Target, a RelE/ParE family type II toxin from a Chloroflexota bacterium: MRSIAARAARTTSTSSSERRFPQVVPSRLVLFLRETADVLRQLPPEPKRKVRAALAELQRNPDLGDPLERELTGMRRVRVGQLRIVYRISSAGIEVIAIGPRRSIYTTLEREARRAVGGR

Starting minibinder, 65 residues: MSDEEFARRAKEALRRGDYEEFKRLMVSRGFSAEEVDRAIEISRDLGLLSGPRVYLVFERLAAEQ

Structure prediction before any mutation:
């Protein structure tokens, strides 16, 4: 097993045009990397509250974020003020890949992706 | 088992402290027992398992061990 995301992200939508709506919104596990959990824990109270609210919304609506491309294909992002949450949907839940400022979060992730592929 | 039923049972196992059942469920979704053991340890150390939490913290992605 190479990574949490090694299993292909499942297509999240199938026909949902049935007339009945569930009364209970599904709630998925939220899976963090240790580094990312530390970022969340160290946020000031106001941004922390907003990030936690966004995570709760992702548990109800995993497709809320925009898909990413190139080296980050398969991941999605949502905006939370000046922060971004980068995540992936898997059969185990919502995998939170990174939380951080817009200016730096993609550079860091793209660098890690290049290093893994480059093999220098 | 469906993704909804998996999530429900996994959260229930964590809520009651049944880490063996939780590990079994996670292994059925393709995690190694070692990955899950580490995640439980890390999550407990961070105080994320001291209640009915649904957050789980893993050491690293792409770890080959």
């Amino acid at each position: 097993m190479r990574s949490i995301a090694a299993r292909a992200a499942r297509t999240t939508s199938t026909s949902s045009s049935e007339r009945r709506f569930p009364q209970v919104v599904p709630s998925r596990l939220v899976l963090f990397l240790r580094e990312t959990a530390d970022v969340l824990r160290q946020l000031p109270p106001e941004p922390k509250r907003k990030v936690r609210a966004a995570l709760a919304e992702l548990q109800r609506n995993p497709d809320l974020g925009d898909p990413l491309e190139r080296e980050l294909t398969g991941m999605r992002r949502v905006r939370v003020g000046q922060l971004r949450i980068v995540y992936r949907i898997s059969s185990a839940g919502i995998e939170v890949i990174a939380i951080g400022p817009r200016r730096s979060i993609y550079t860091t992730l793209e660098r890690e992706a290049r290093r893994a592929v480059g093999g220098r | 088992m469906s993704d909804e039923e998996f999530a429900r049972r996994a959260k229930e196992a964590l809520r009651r402290g049944d880490y063996e059942e939780f590990k079994r469920l996670m292994v059925s979704r393709g995690f190694s027992a070692e990955e899950v053991d580490r995640a439980i340890e890390i999550s407990r150390d961070l105080g994320l398992l001291s209640g009915p939490r649904v957050y789980l913290v893993f050491e690293r992605l792409a770890a080959e061990q």

The site centred on the target's V30–F32 strand, flanked by loops at P26–L29 and S91–A92 and a helix bearing R34, A37 and R41. The binder paired its own strand with V30–F32 and set its helices against the flanks. All structures and binding effects here were computed, not measured, and may be mistaken.

## Mutant 1

With K to I at position 11 and L to F at position 61, the modelled interface improved greatly. In the first helix, I11 gave up lysine's hydrogen bonds to target S27 but still touched L29. Loop residue L61 had only grazed the target's N-terminus, whereas F61 lay against L31, F32, L33, E95 and I97. Covering this largely hydrophobic patch probably helped, although the mutations came together and the binder also shifted. This became the current lead.

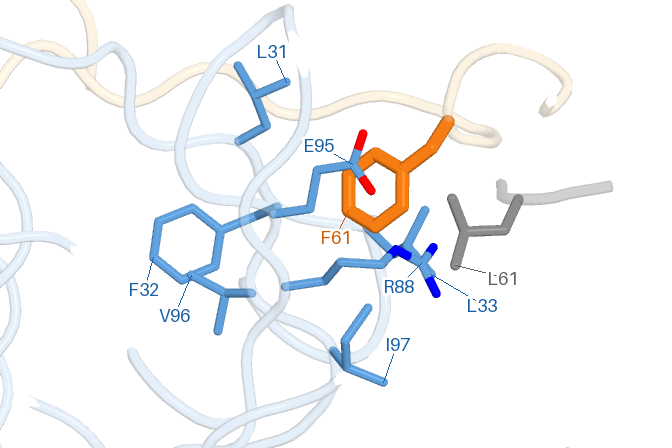
L61F near target L31, F32, L33 and I97, with the old binder overlaid on the new pose (old side chain gray, new orange, target residues blue). The close-ups each come from a single predicted structure, whose polar contacts are dashed; the discussion ignores those that don't recur across predictions.

## Mutant 2

A to E at position 7 plus L to V at position 46 was predicted to be strongly deleterious. E7 added hydrogen bonds to the backbone of target S27 and R28, and V46, in the third helix, stayed against R41. Those additions may not have offset the loss of packing by binder A10 on target L29 and binder R29 on target S91.

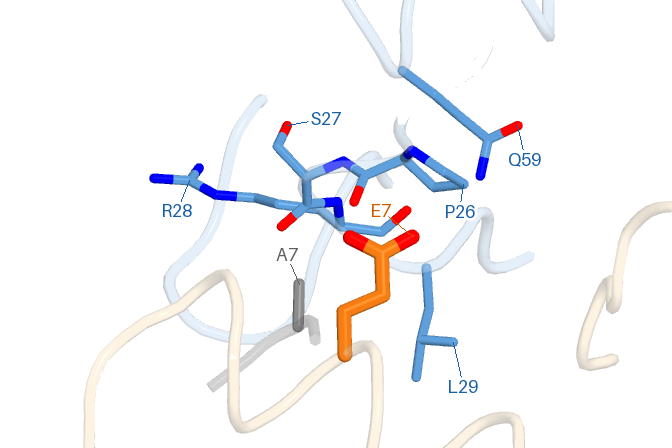
A7E beside target S27, R28 and L29.

## Mutant 3

A to E at position 10 and F to Y at position 58 sharply reduced predicted binding. The binder could no longer be placed reliably. A10 had touched target L29, and F58 had touched L31 from the paired strand, so both mutations plausibly put polar groups into hydrophobic surroundings.

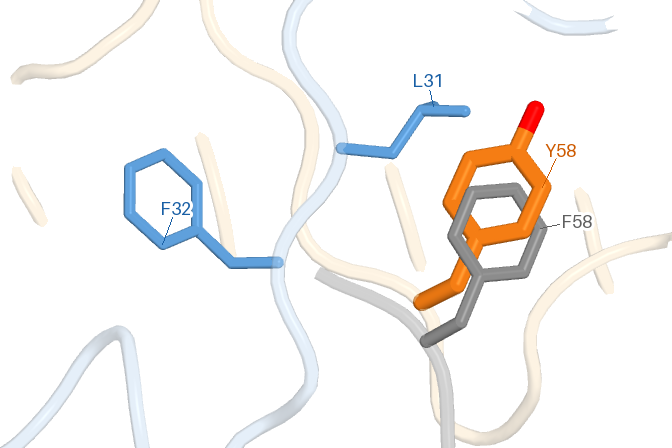
F58Y with target L31 and F32.

## Mutant 4

The mutant carrying R to T at position 53 and L to I at position 56 outperformed the current lead in silico and replaced it. The loop mutation removed a positive charge near target R52, possibly easing repulsion. I56 kept the backbone hydrogen bonds to target V30 and F32 and touched L29 as well as L31. Binder F22 also reached target L29, while F6 and A10 left it.

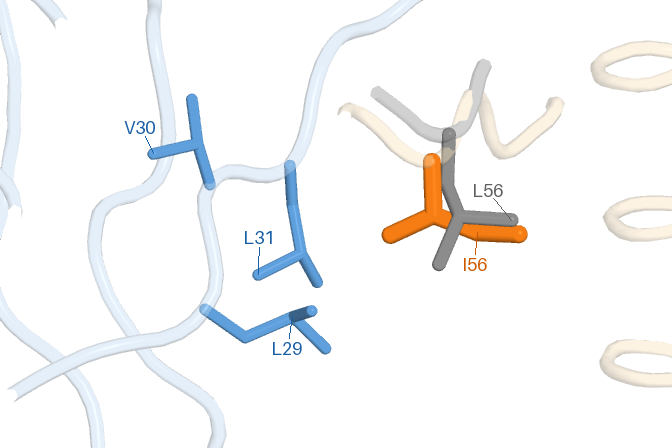
L56I beside target L29, V30 and L31.

## Mutant 5

After V to I at position 57 and E to I at position 59, the modelled interface deteriorated severely. No dependable binding mode remained. V57 had sat against target F32, R34 and A37, where extra bulk may fit poorly; E59 had only brushed L33.

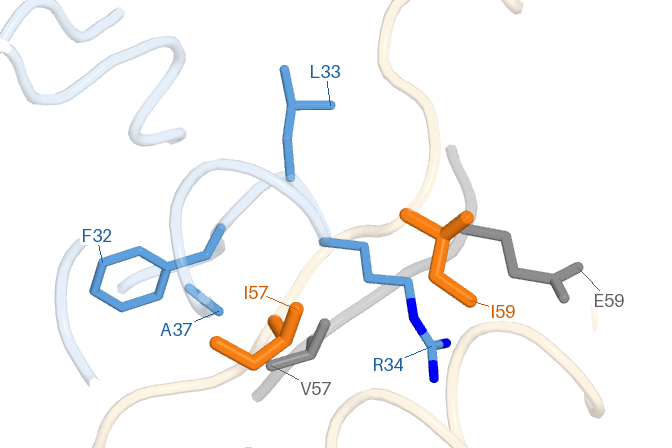
V57I and E59I near target F32, L33, R34 and A37.

## Mutant 6

Pairing F to A at position 6 with R to L at position 29 left predicted binding much reduced. A6 lost the ring's contact with target A92. In the second helix, leucine still touched A92 but could not make arginine's hydrogen bond to the S91 backbone. Both mutations probably loosened the hold on this target loop.

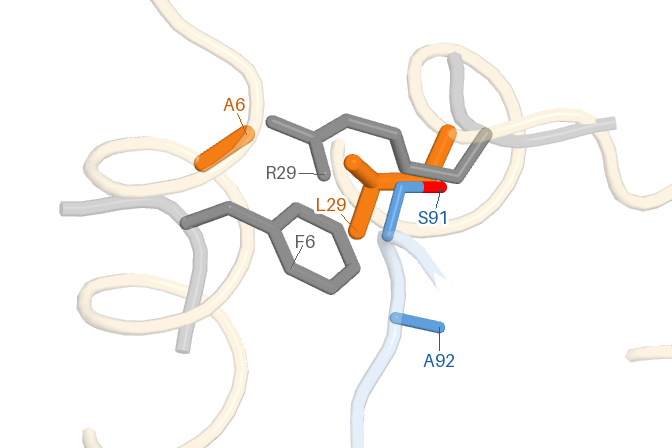
R29L and F6A at target S91 and A92.

## Mutant 7

F to R at position 22, combined with F to Y at position 58, underperformed badly in silico. The binder's placement became uncertain. Arginine put a charge where F22 had met target L29, and tyrosine added a hydroxyl near L31. Y58 had now appeared in two poor mutants, though never alone.

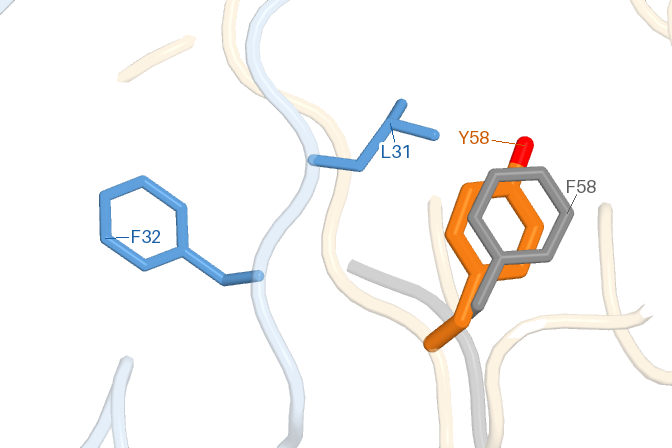
F58Y next to target L31 and F32.

## Mutant 8

E to A at position 4 with F to H at position 31 was predicted to be deleterious. A4 touched target P26, which glutamate had only skimmed. The binder's loop residue F31 had rested on target L31 and A92, and the more polar histidine kept only a faint contact with A92, making it the likelier cause.

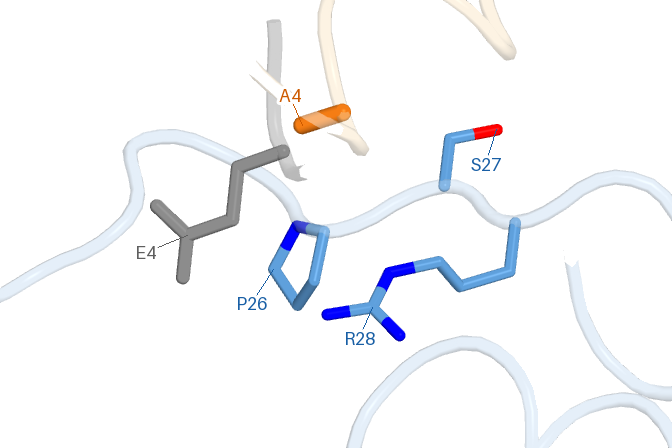
E4A near target P26, S27 and R28.

## Mutant 9

Predicted binding was essentially unchanged by E to W at position 4 and I to L at position 56. W4 spread over target P26–R28 and P62, and L56 retained isoleucine's contacts, while binder F22 left target L29. The broader coverage brought no net gain, so the current lead stayed.

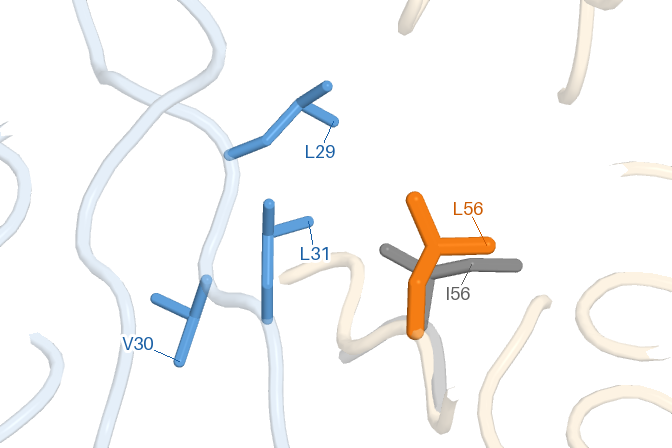
I56L against target L29, V30 and L31.

## Mutant 10

On its own, E to R at position 4 was predicted to be neutral and was not kept. Both side chains merely skirted target P26–R28, which probably explains why reversing the charge mattered so little.

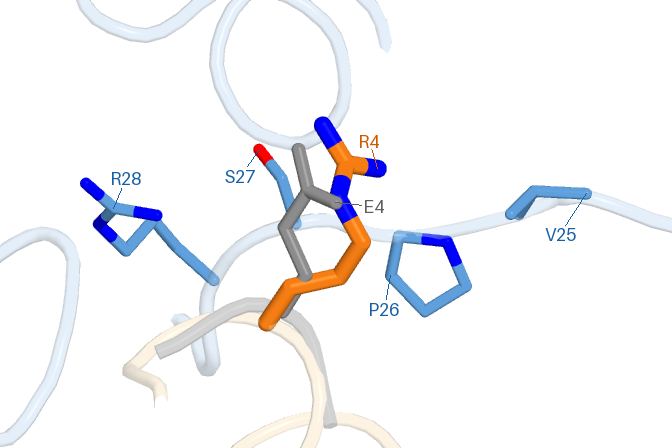
E4R alongside target V25, P26, S27 and R28.

## Mutant 11

The modelled interface deteriorated markedly with R to V at position 29 and V to M at position 57. Valine stayed against target S91 and A92 but, like leucine earlier, lost the hydrogen bond. M57 added target L33 to its contacts, while binder I42 left R34. The missing bond, crowding at 57, or both could have been responsible.

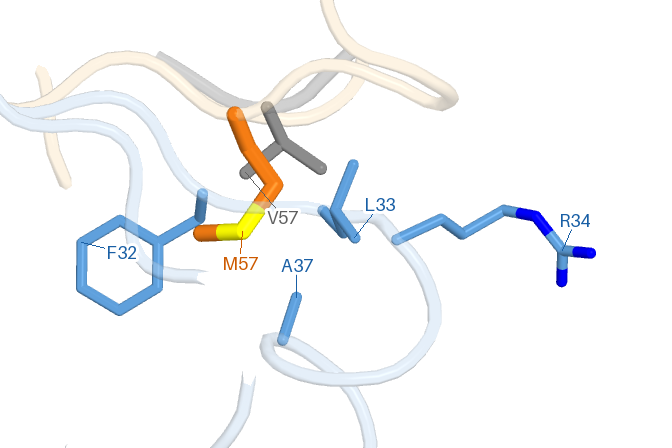
V57M with target F32, L33, R34 and A37.

## Mutant 12

L to F at position 48 improved predicted binding. Leucine in this loop had made no lasting target contact, whereas the ring reached A37, L40 and R41 on the target's helix. It probably buried nonpolar surface there, including part of the arginine side chain. This single mutation was carried forward.

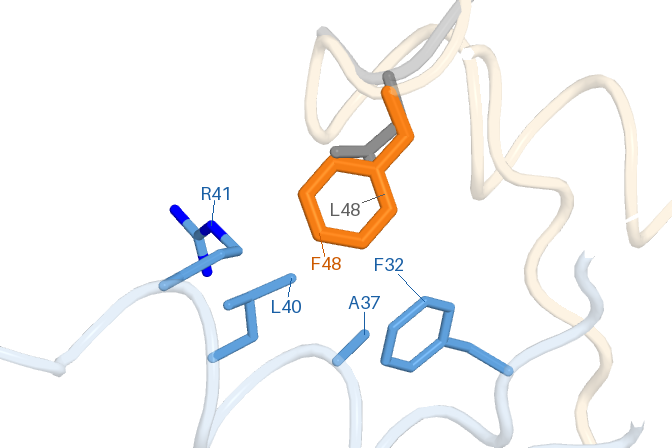
L48F facing target F32, A37, L40 and R41.

## Mutant 13

I to Y at position 11 together with I to T at position 42 was predicted to be beneficial, and became the current lead. I11 had touched target P26 and L29; Y11 lay along S27–L29 and reached Q59, a partly polar surface that plausibly suits tyrosine. T42, in the third helix, largely withdrew from target R34. Binder A7 gained a backbone hydrogen bond with target L29, while binder F58 lost one with R34.

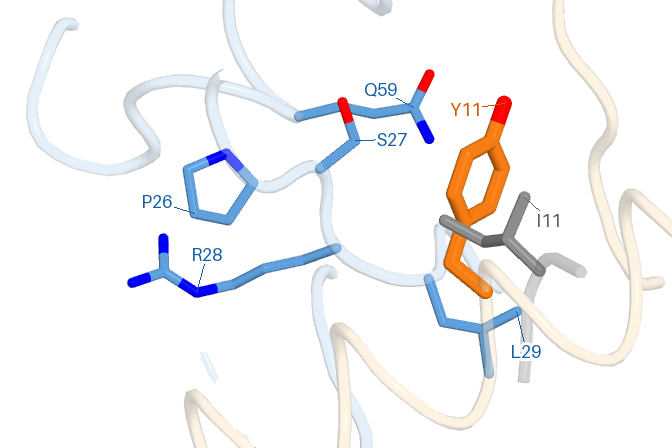
I11Y by target S27, R28, L29 and Q59.

## Mutant 14

With A to I at position 7 and M to I at position 26, the design performed about equally in silico and was not adopted. I7 kept its backbone bond with target L29 and extended to A92 and G93, but I26 nearly lost methionine's contact with L29. Gain and loss may have cancelled.

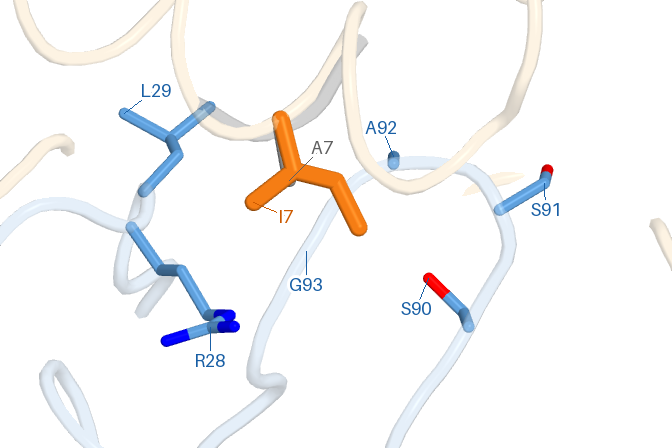
A7I between target R28, L29, A92 and G93.

## Mutant 15

A to F at position 7 and L to D at position 46 reduced predicted binding. F7 reached target S91 and A92 but lost the backbone bond with L29, perhaps because of its bulk. D46 traded leucine's packing against target R34 and R41 for a salt bridge with R41, which also put it close to the like-charged D38.

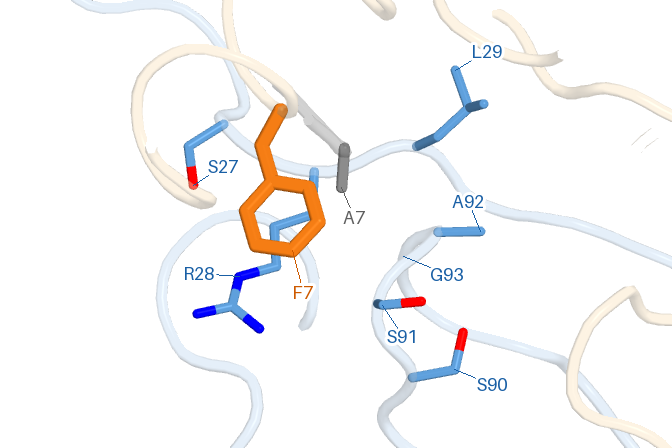
A7F among target R28, L29, S91 and A92.

## Mutant 16

E to L at position 4 plus T to R at position 53 was predicted to be neutral, leaving the current lead in place. L4 still touched target R28 but lost the salt bridge, while R53 added hydrogen bonds to target S27 and Q59. Arginine's tolerated return cautioned against crediting mutant 4's gain to charge relief alone.

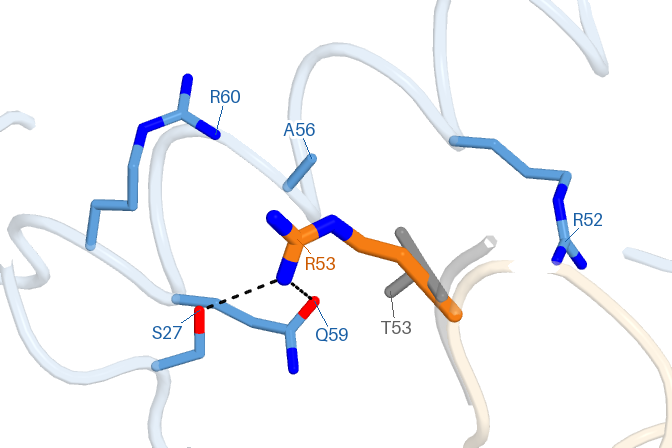
T53R near target S27, R52, A56 and Q59.

## Mutant 17

F to N at position 48 with I to M at position 56 underperformed by a wide margin in silico. N48 let go of the target's helix. M56 preserved the strand's backbone bonds but no longer pressed against target L29 and L31, suggesting that pairing needed side-chain support.

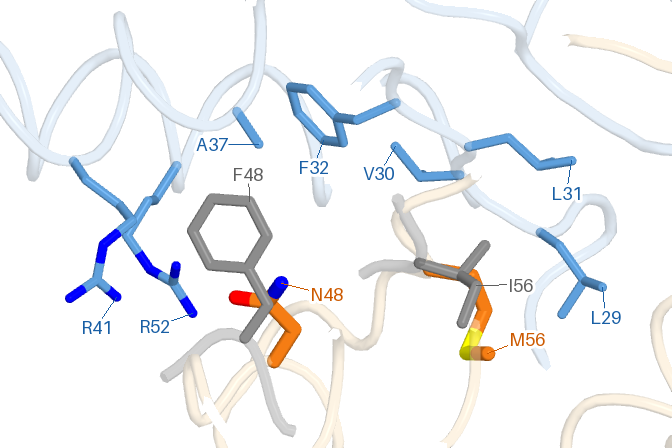
I56M and F48N with target L29, L31, A37 and R41.

## The final design

Mutant 13 was best overall, with predicted binding far better than the start. It carried Y11, T42, F48, T53, I56 and F61: MSDEEFARRAYEALRRGDYEEFKRLMVSRGFSAEEVDRAIETSRDLGFLSGPTVYIVFERFAAEQ

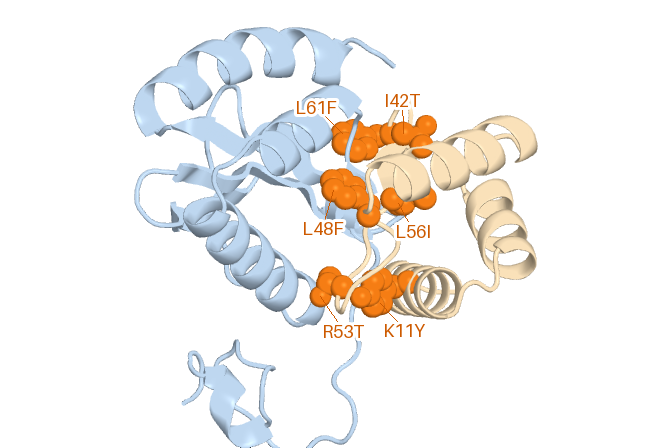
The final complex, with the target pale blue, the binder pale orange and side chains differing from the start as orange spheres.

The predictions favored a binder strand paired with target V30 and F32 and backed by hydrophobic side chains: isoleucine or leucine at 56, valine at 57 and phenylalanine at 58. Around it they favored aromatic residues, with F48 on the target's helix, F61 on the L31/L33/I97 patch and Y11 along S27–L29. Binder A10 and F22 supplied nonpolar cover for target L29, while F6 and R29 held the S91–A92 loop, the latter by a hydrogen bond. Position 4 was permissive, and 53 accepted threonine or arginine.

They disfavored polar replacements at binder positions 10, 22, 31, 46, 48 and 58, larger residues at 57, methionine at 56, glutamate or phenylalanine at 7, and losing F6 or R29, although each of these was tested only alongside another mutation.